Engineer: The target is the PTS lactose/cellobiose transporter subunit IIA from Symbiopectobacterium: MVKAEEAAMEILVNADESRSLCLEALQAARHGQVEQANALMTSADRFARVAHQVQTQLVARETVVPMTSIMAHAQDHLMTSLLVRELANEMLHLYQR

The starting design is a 63-residue minibinder: MTDNERRLAAAYERYQRLKAEVIEQGGAEGAIALFDRMFDAAREEPTPGTIDSLERIMDIIES

Where do they meet?

Analyst: The structures here are computed models, so every effect on binding is a prediction rather than a measurement. Binder helices 2 and 3 cover a hydrophobic, helical surface formed by target L23, L26, L83, L87 and M91. Around it, binder R37 makes a salt bridge with target E86, and other binder residues hydrogen-bond to target R19, R30 and T80. Each swap is made on the reference, the best design so far, and judged against it.

Engineer: Round one is G49I in helix 3, where the glycine only grazes target R19. Tag the prediction: better, worse or tie.

Analyst: Better, by a wide margin, and this becomes the reference. I49 nestles against target R19, D76, H77 and T80, while the backbone of binder G26 gains a hydrogen bond to target R97. Isoleucine probably fills space that glycine leaves empty, and may steady the helix too.

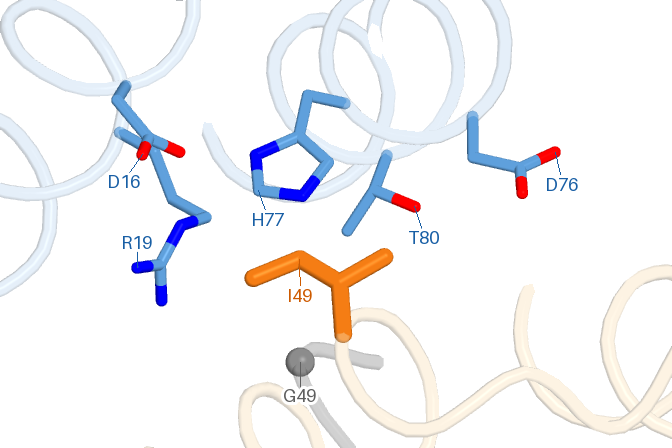
G49I beside target D16, R19, D76, H77 and T80, with the old residue in gray, the new one in orange and target residues in blue. Each close-up shows one of several predicted models, with close polar atoms joined by dashes; the discussion ignores those that don't recur across predictions.

Engineer: G27Y replaces a loop glycine that lightly brushes target L94 and R97. Choose a label: beneficial, detrimental or neutral.

Analyst: Strongly detrimental, by prediction. The variant cannot be placed reliably on the target, so there are no new contacts to read. The loop may need glycine's flexibility or lack room for a ring.

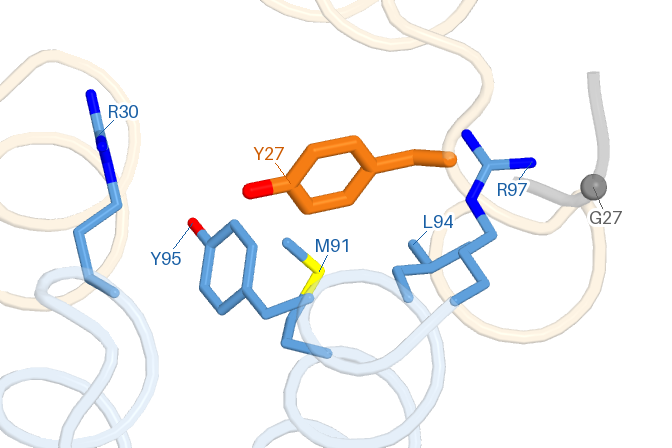
G27Y laid onto the earlier design's pose, near target M91, L94, Y95 and R97.

Engineer: Binder S53, in helix 3, hydrogen-bonds to target R19. Suppose S53Q were present. Would this be a poorer binder?

Analyst: Yes, a far poorer one is predicted, with no dependable binding pose. Glutamine can also form hydrogen bonds, but it may be too long for the space serine occupies.

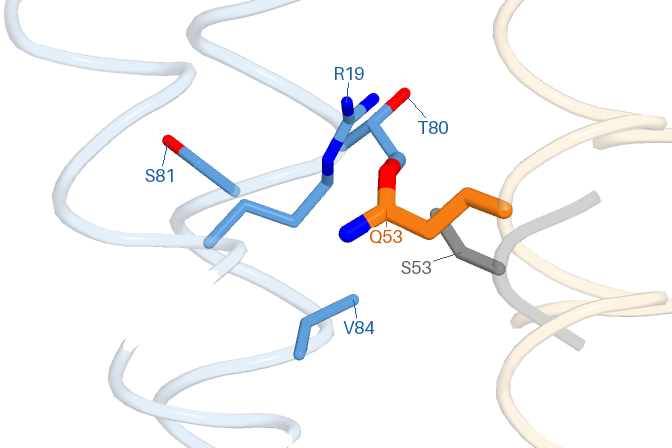
S53Q with target R19, T80, S81 and V84.

Engineer: In helix 2, binder L34 rests against target E86, L87 and E90. Is predicted binding better after L34V, or not?

Analyst: Better, yes, and the swap joins G49I in the reference. V34 still meets target E86 and L87 but no longer reaches E90. The shorter side chain may keep the useful packing without crowding a charged group that prefers water.

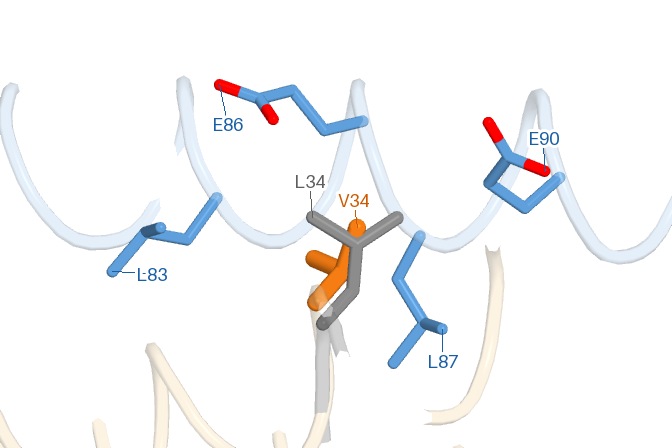
L34V with target L83, E86, L87 and E90.

Engineer: Next is I61T in helix 3. The isoleucine lies against target M91, and its backbone hydrogen-bonds to target R30. Better, worse or tie?

Analyst: Worse in the prediction, so I61 stays. T61 keeps the backbone bond but loses the contact with target M91, which binder I57 now touches. A smaller, polar side chain probably covers that hydrophobic spot less well.

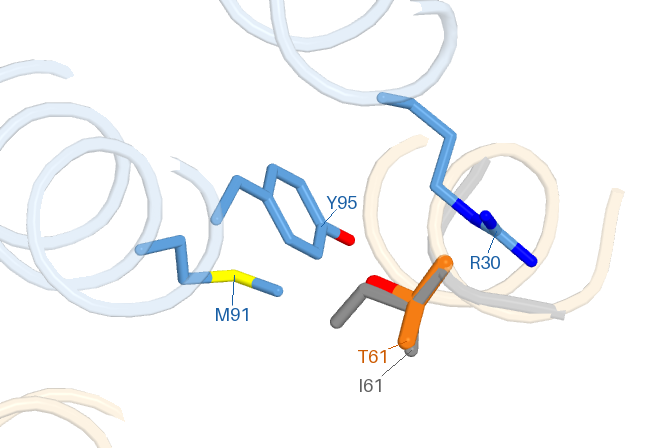
I61T with target R30, M91 and Y95.

Engineer: Binder A31, in helix 2, makes only faint contact with target L87, E90 and M91. Is A31F beneficial, detrimental or neutral?

Analyst: Detrimental, with a large predicted loss. The ring does press against target L87 and M91, so the contacts alone don't explain it. Perhaps the gap is too narrow to take phenylalanine without strain.

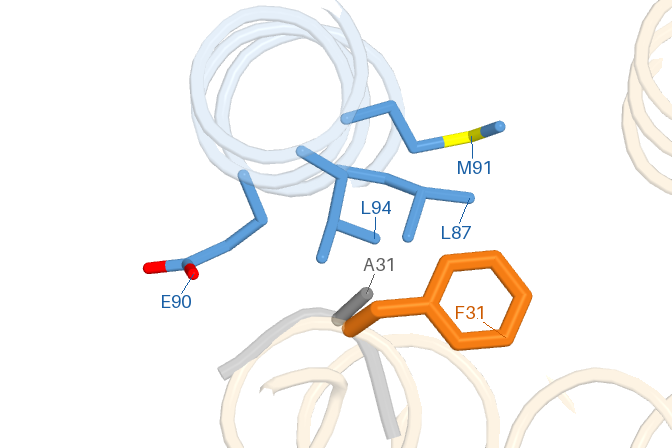
A31F with target L87, E90, M91 and L94.

Engineer: Binder M38, also in helix 2, sits against target L83 and L87. Would M38W make a poorer binder?

Analyst: Yes, a much poorer one, as modelled. The pose shifts, and W38 meets target V13, N14, E17 and F47 instead. Binder A41 loses target M79, binder R56 loses target L23, and binder E45 moves away from target D76. The rigid tryptophan ring probably cannot fit where flexible methionine does.

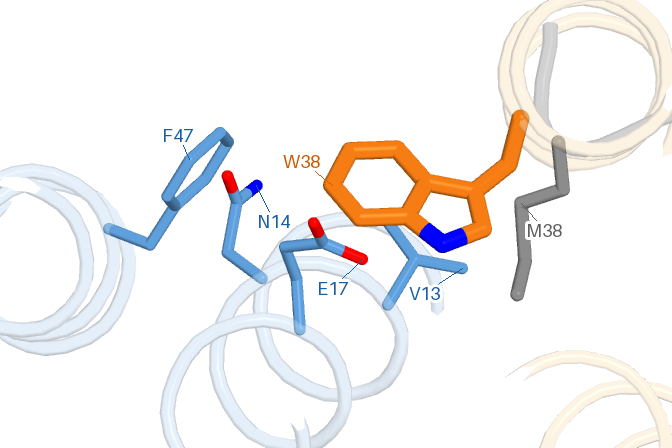
M38W with the old binder laid onto the new pose, beside target V13, N14, E17 and F47.

Engineer: A28Q changes a loop alanine that just reaches target L94. Is binding better afterward, or not?

Analyst: Not better. It's predicted to be far worse, and no trustworthy pose emerges. One possibility is that a long polar side chain fits badly between the loop and that leucine.

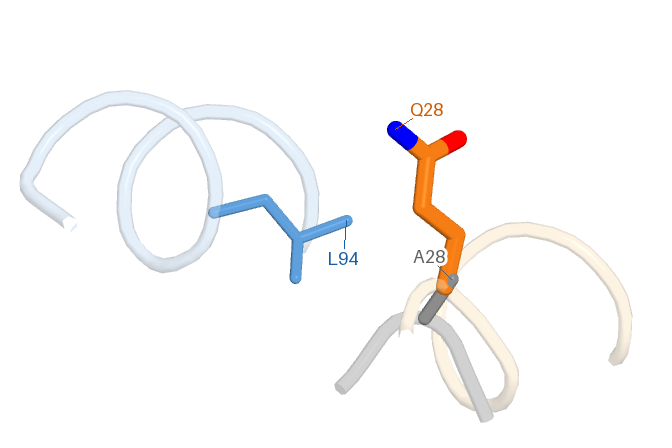
A28Q beside target L94.

Engineer: In helix 3, binder I60 contacts target L23, L26, Q27 and R30, with a backbone hydrogen bond to that arginine. Tag I60M as better, worse or tie.

Analyst: Worse, by prediction. M60 retains the backbone bond and most of the packing but loses target Q27. Branched isoleucine may match this surface more closely than a flexible, unbranched chain does.

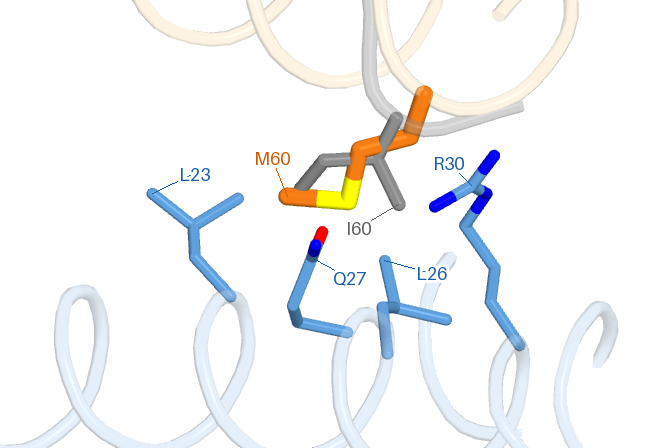
I60M with target L23, L26, Q27 and R30.

Engineer: This round is T50A in helix 3, where the threonine hydrogen-bonds to target T80. Which label applies: beneficial, detrimental or neutral?

Analyst: Beneficial in the prediction, so the reference now carries T50A too. A50 hardly contacts target T80, but binder M38 gains target V84. Binder A41 loses target M79, and binder I60 loses its backbone bond to target R30. Alanine's small size and preference for helices may outweigh those losses, since a hydrogen bond at an interface often just replaces one to water.

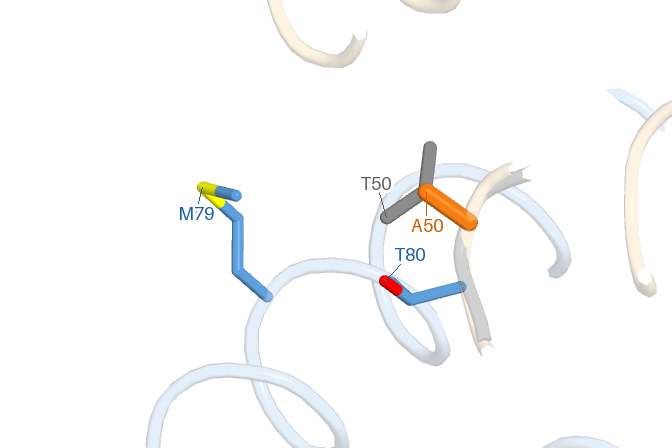
T50A with target M79 and T80.

Engineer: S63, at the binder's C-terminus, hydrogen-bonds to target H31 and, through its backbone, to target R30. Suppose S63N were present. Would binding be poorer?

Analyst: No, it's expected to be about as good, and the reference keeps serine. N63 only skims those residues, while binder I60 regains its backbone bond to target R30. That may compensate, or bonds at a mobile chain end may count for little.

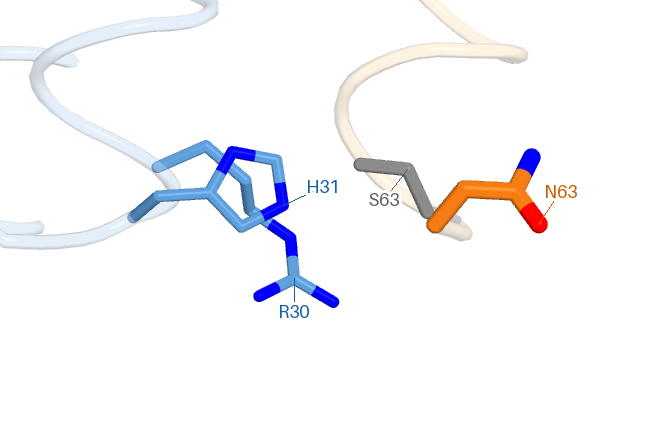
S63N with target R30 and H31.

Engineer: Binder R37, in helix 2, forms the salt bridge with target E86. Is binding better after R37P, or not?

Analyst: It's predicted to be far worse, with no reliable placement on the target. Proline removes the positive charge and tends to disrupt a helix. Either could be responsible, and this swap cannot separate them.

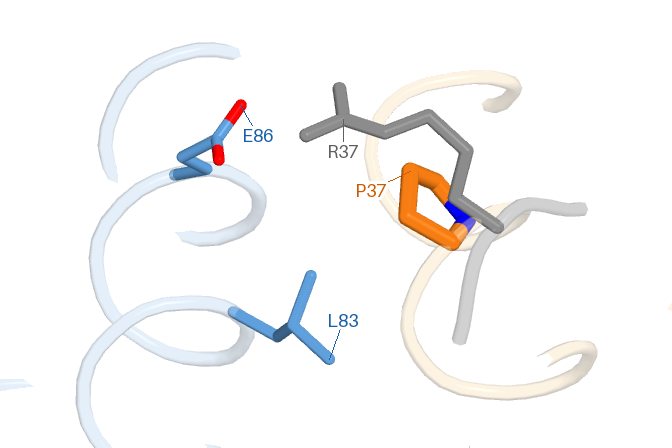
R37P laid onto the earlier design's pose, near target L83 and E86.

Engineer: Q25L is in helix 1, where the glutamine has a glancing contact with target R97. Better, worse or tie?

Analyst: A predicted tie, so the reference stands. Binder L25 settles against target L94, while binder A28 loses its contact there. One hydrophobic contact seems simply to replace another.

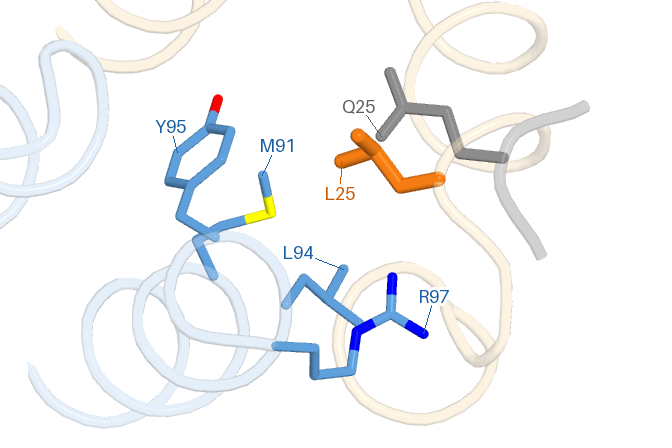
Q25L with target M91, L94, Y95 and R97.

Engineer: S53N returns to the helix 3 serine that hydrogen-bonds to target R19. Beneficial, detrimental or neutral?

Analyst: Detrimental, as computed. N53 keeps that bond and leans on target R19 and V84, and binder D52 gains a salt bridge to the same arginine. However, binder I49 loses target D76 and T80, and binder R56 loses a hydrogen bond to target Q27. Together with S53Q, this suggests that larger side chains here disturb the surrounding fit.

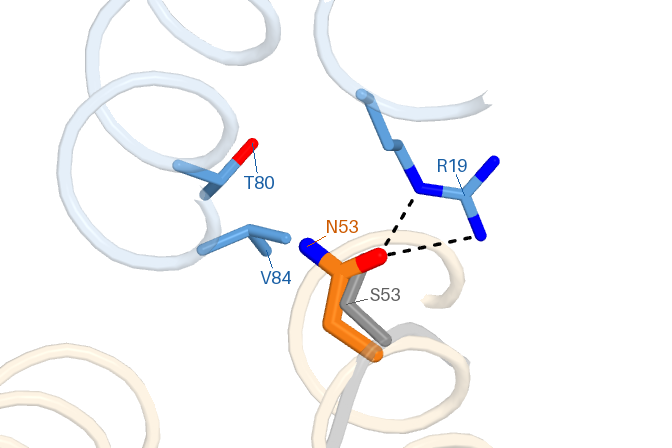
S53N with target R19, T80 and V84.

Engineer: Binder I49, in helix 3, is tucked against target R19, D76, H77 and T80. Would I49H make a poorer binder?

Analyst: Yes, a far poorer one in the prediction. The binder takes a different pose, with H49 touching and hydrogen-bonding to target E17. Since glycine and histidine both fare far worse than isoleucine, the original pocket probably needs a filling that is nonpolar and suitably shaped.

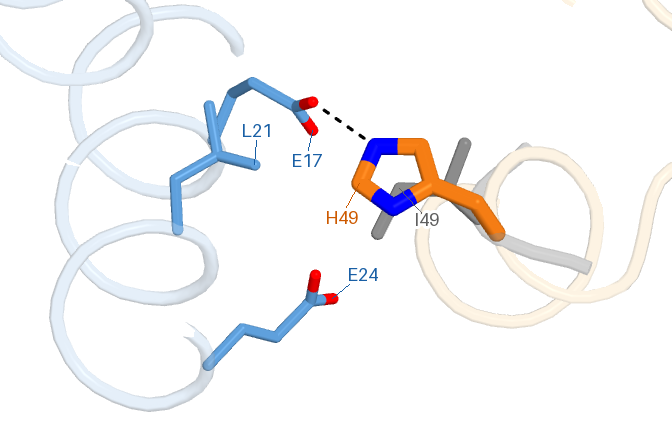
I49H with the old binder laid onto the new pose, beside target E17, L21 and E24.

Engineer: Binder E55, in helix 3, has no consistent contact with the target. Is predicted binding better after E55R, or not?

Analyst: Not better; essentially unchanged, and E55 stays. Arginine finds no lasting partner on the target either, which is probably why reversing the charge matters so little.

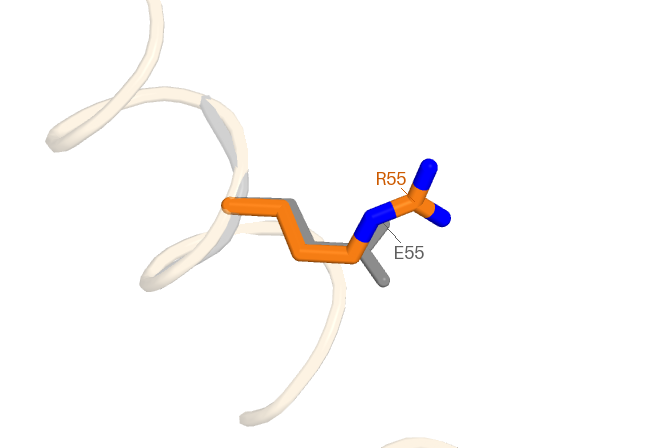
E55R, with no target residue close enough to be drawn.

Engineer: A50Y replaces the helix 3 alanine that sits just within reach of target T80. Tag it: better, worse or tie.

Analyst: Worse, by prediction. Y50 lies against target T80 and L83, but binder M38 loses target V84 and binder T47 loses target D76. With alanine ahead of both threonine and tyrosine, a small residue here seems to let its neighbors fit more closely.

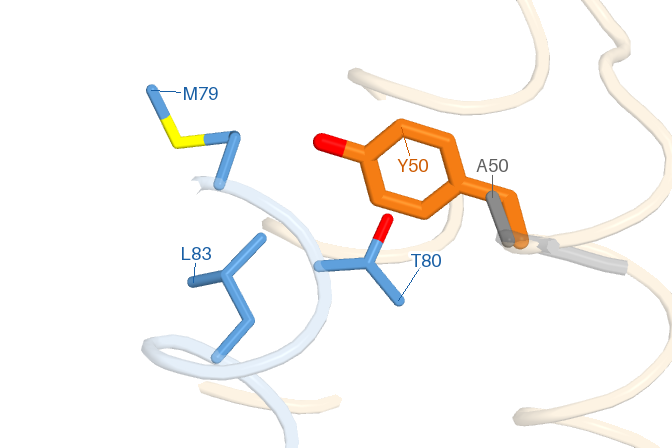
A50Y with target M79, T80 and L83.

Engineer: Which design comes out best overall?

Analyst: The one carrying L34V, G49I and T50A. It is predicted to bind far better than the starting design, and its interface is modelled with confidence: MTDNERRLAAAYERYQRLKAEVIEQGGAEGAIAVFDRMFDAAREEPTPIAIDSLERIMDIIES

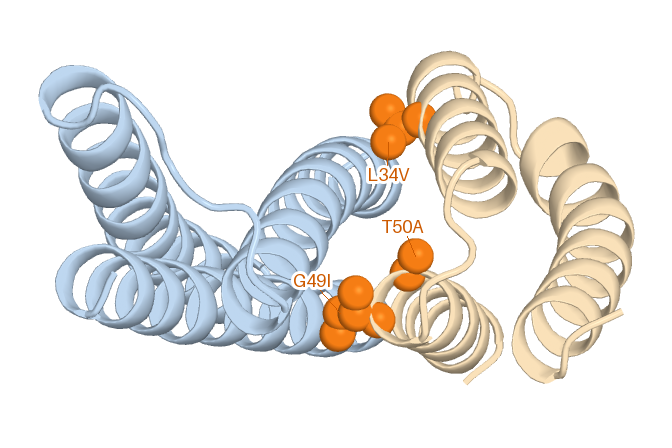
The whole final complex, with the target in pale blue, the binder in pale orange and the side chains from L34V, G49I and T50A as orange spheres.

Engineer: So what does this target want from a binder?

Analyst: The predictions favor well-fitted, nonaromatic hydrophobic side chains on helices 2 and 3. Isoleucine at binder position 49 fills the space by target R19, D76, H77 and T80. Binder V34 and M38 cover the region around target L83 and L87, while binder I60 and I61 cover target L23, L26 and M91. Binder F35 and I57 share that surface, though no swap tests them.

They also favor small residues at binder G27, A28, A31, A50 and S53, the last hydrogen-bonding to target R19. Binder R37 supplies a positive charge opposite target E86, although only proline is compared with it. Binder positions 25, 55 and 63 each tolerate the one swap tried.

The predictions argue against aromatic rings at binder positions 27, 31, 38, 49 and 50, amide side chains at 28 and 53, proline at 37, methionine at 60 and threonine at 61. On this target, an added contact can cost the fit of the residues around it, and a smaller side chain is sometimes the better predicted choice.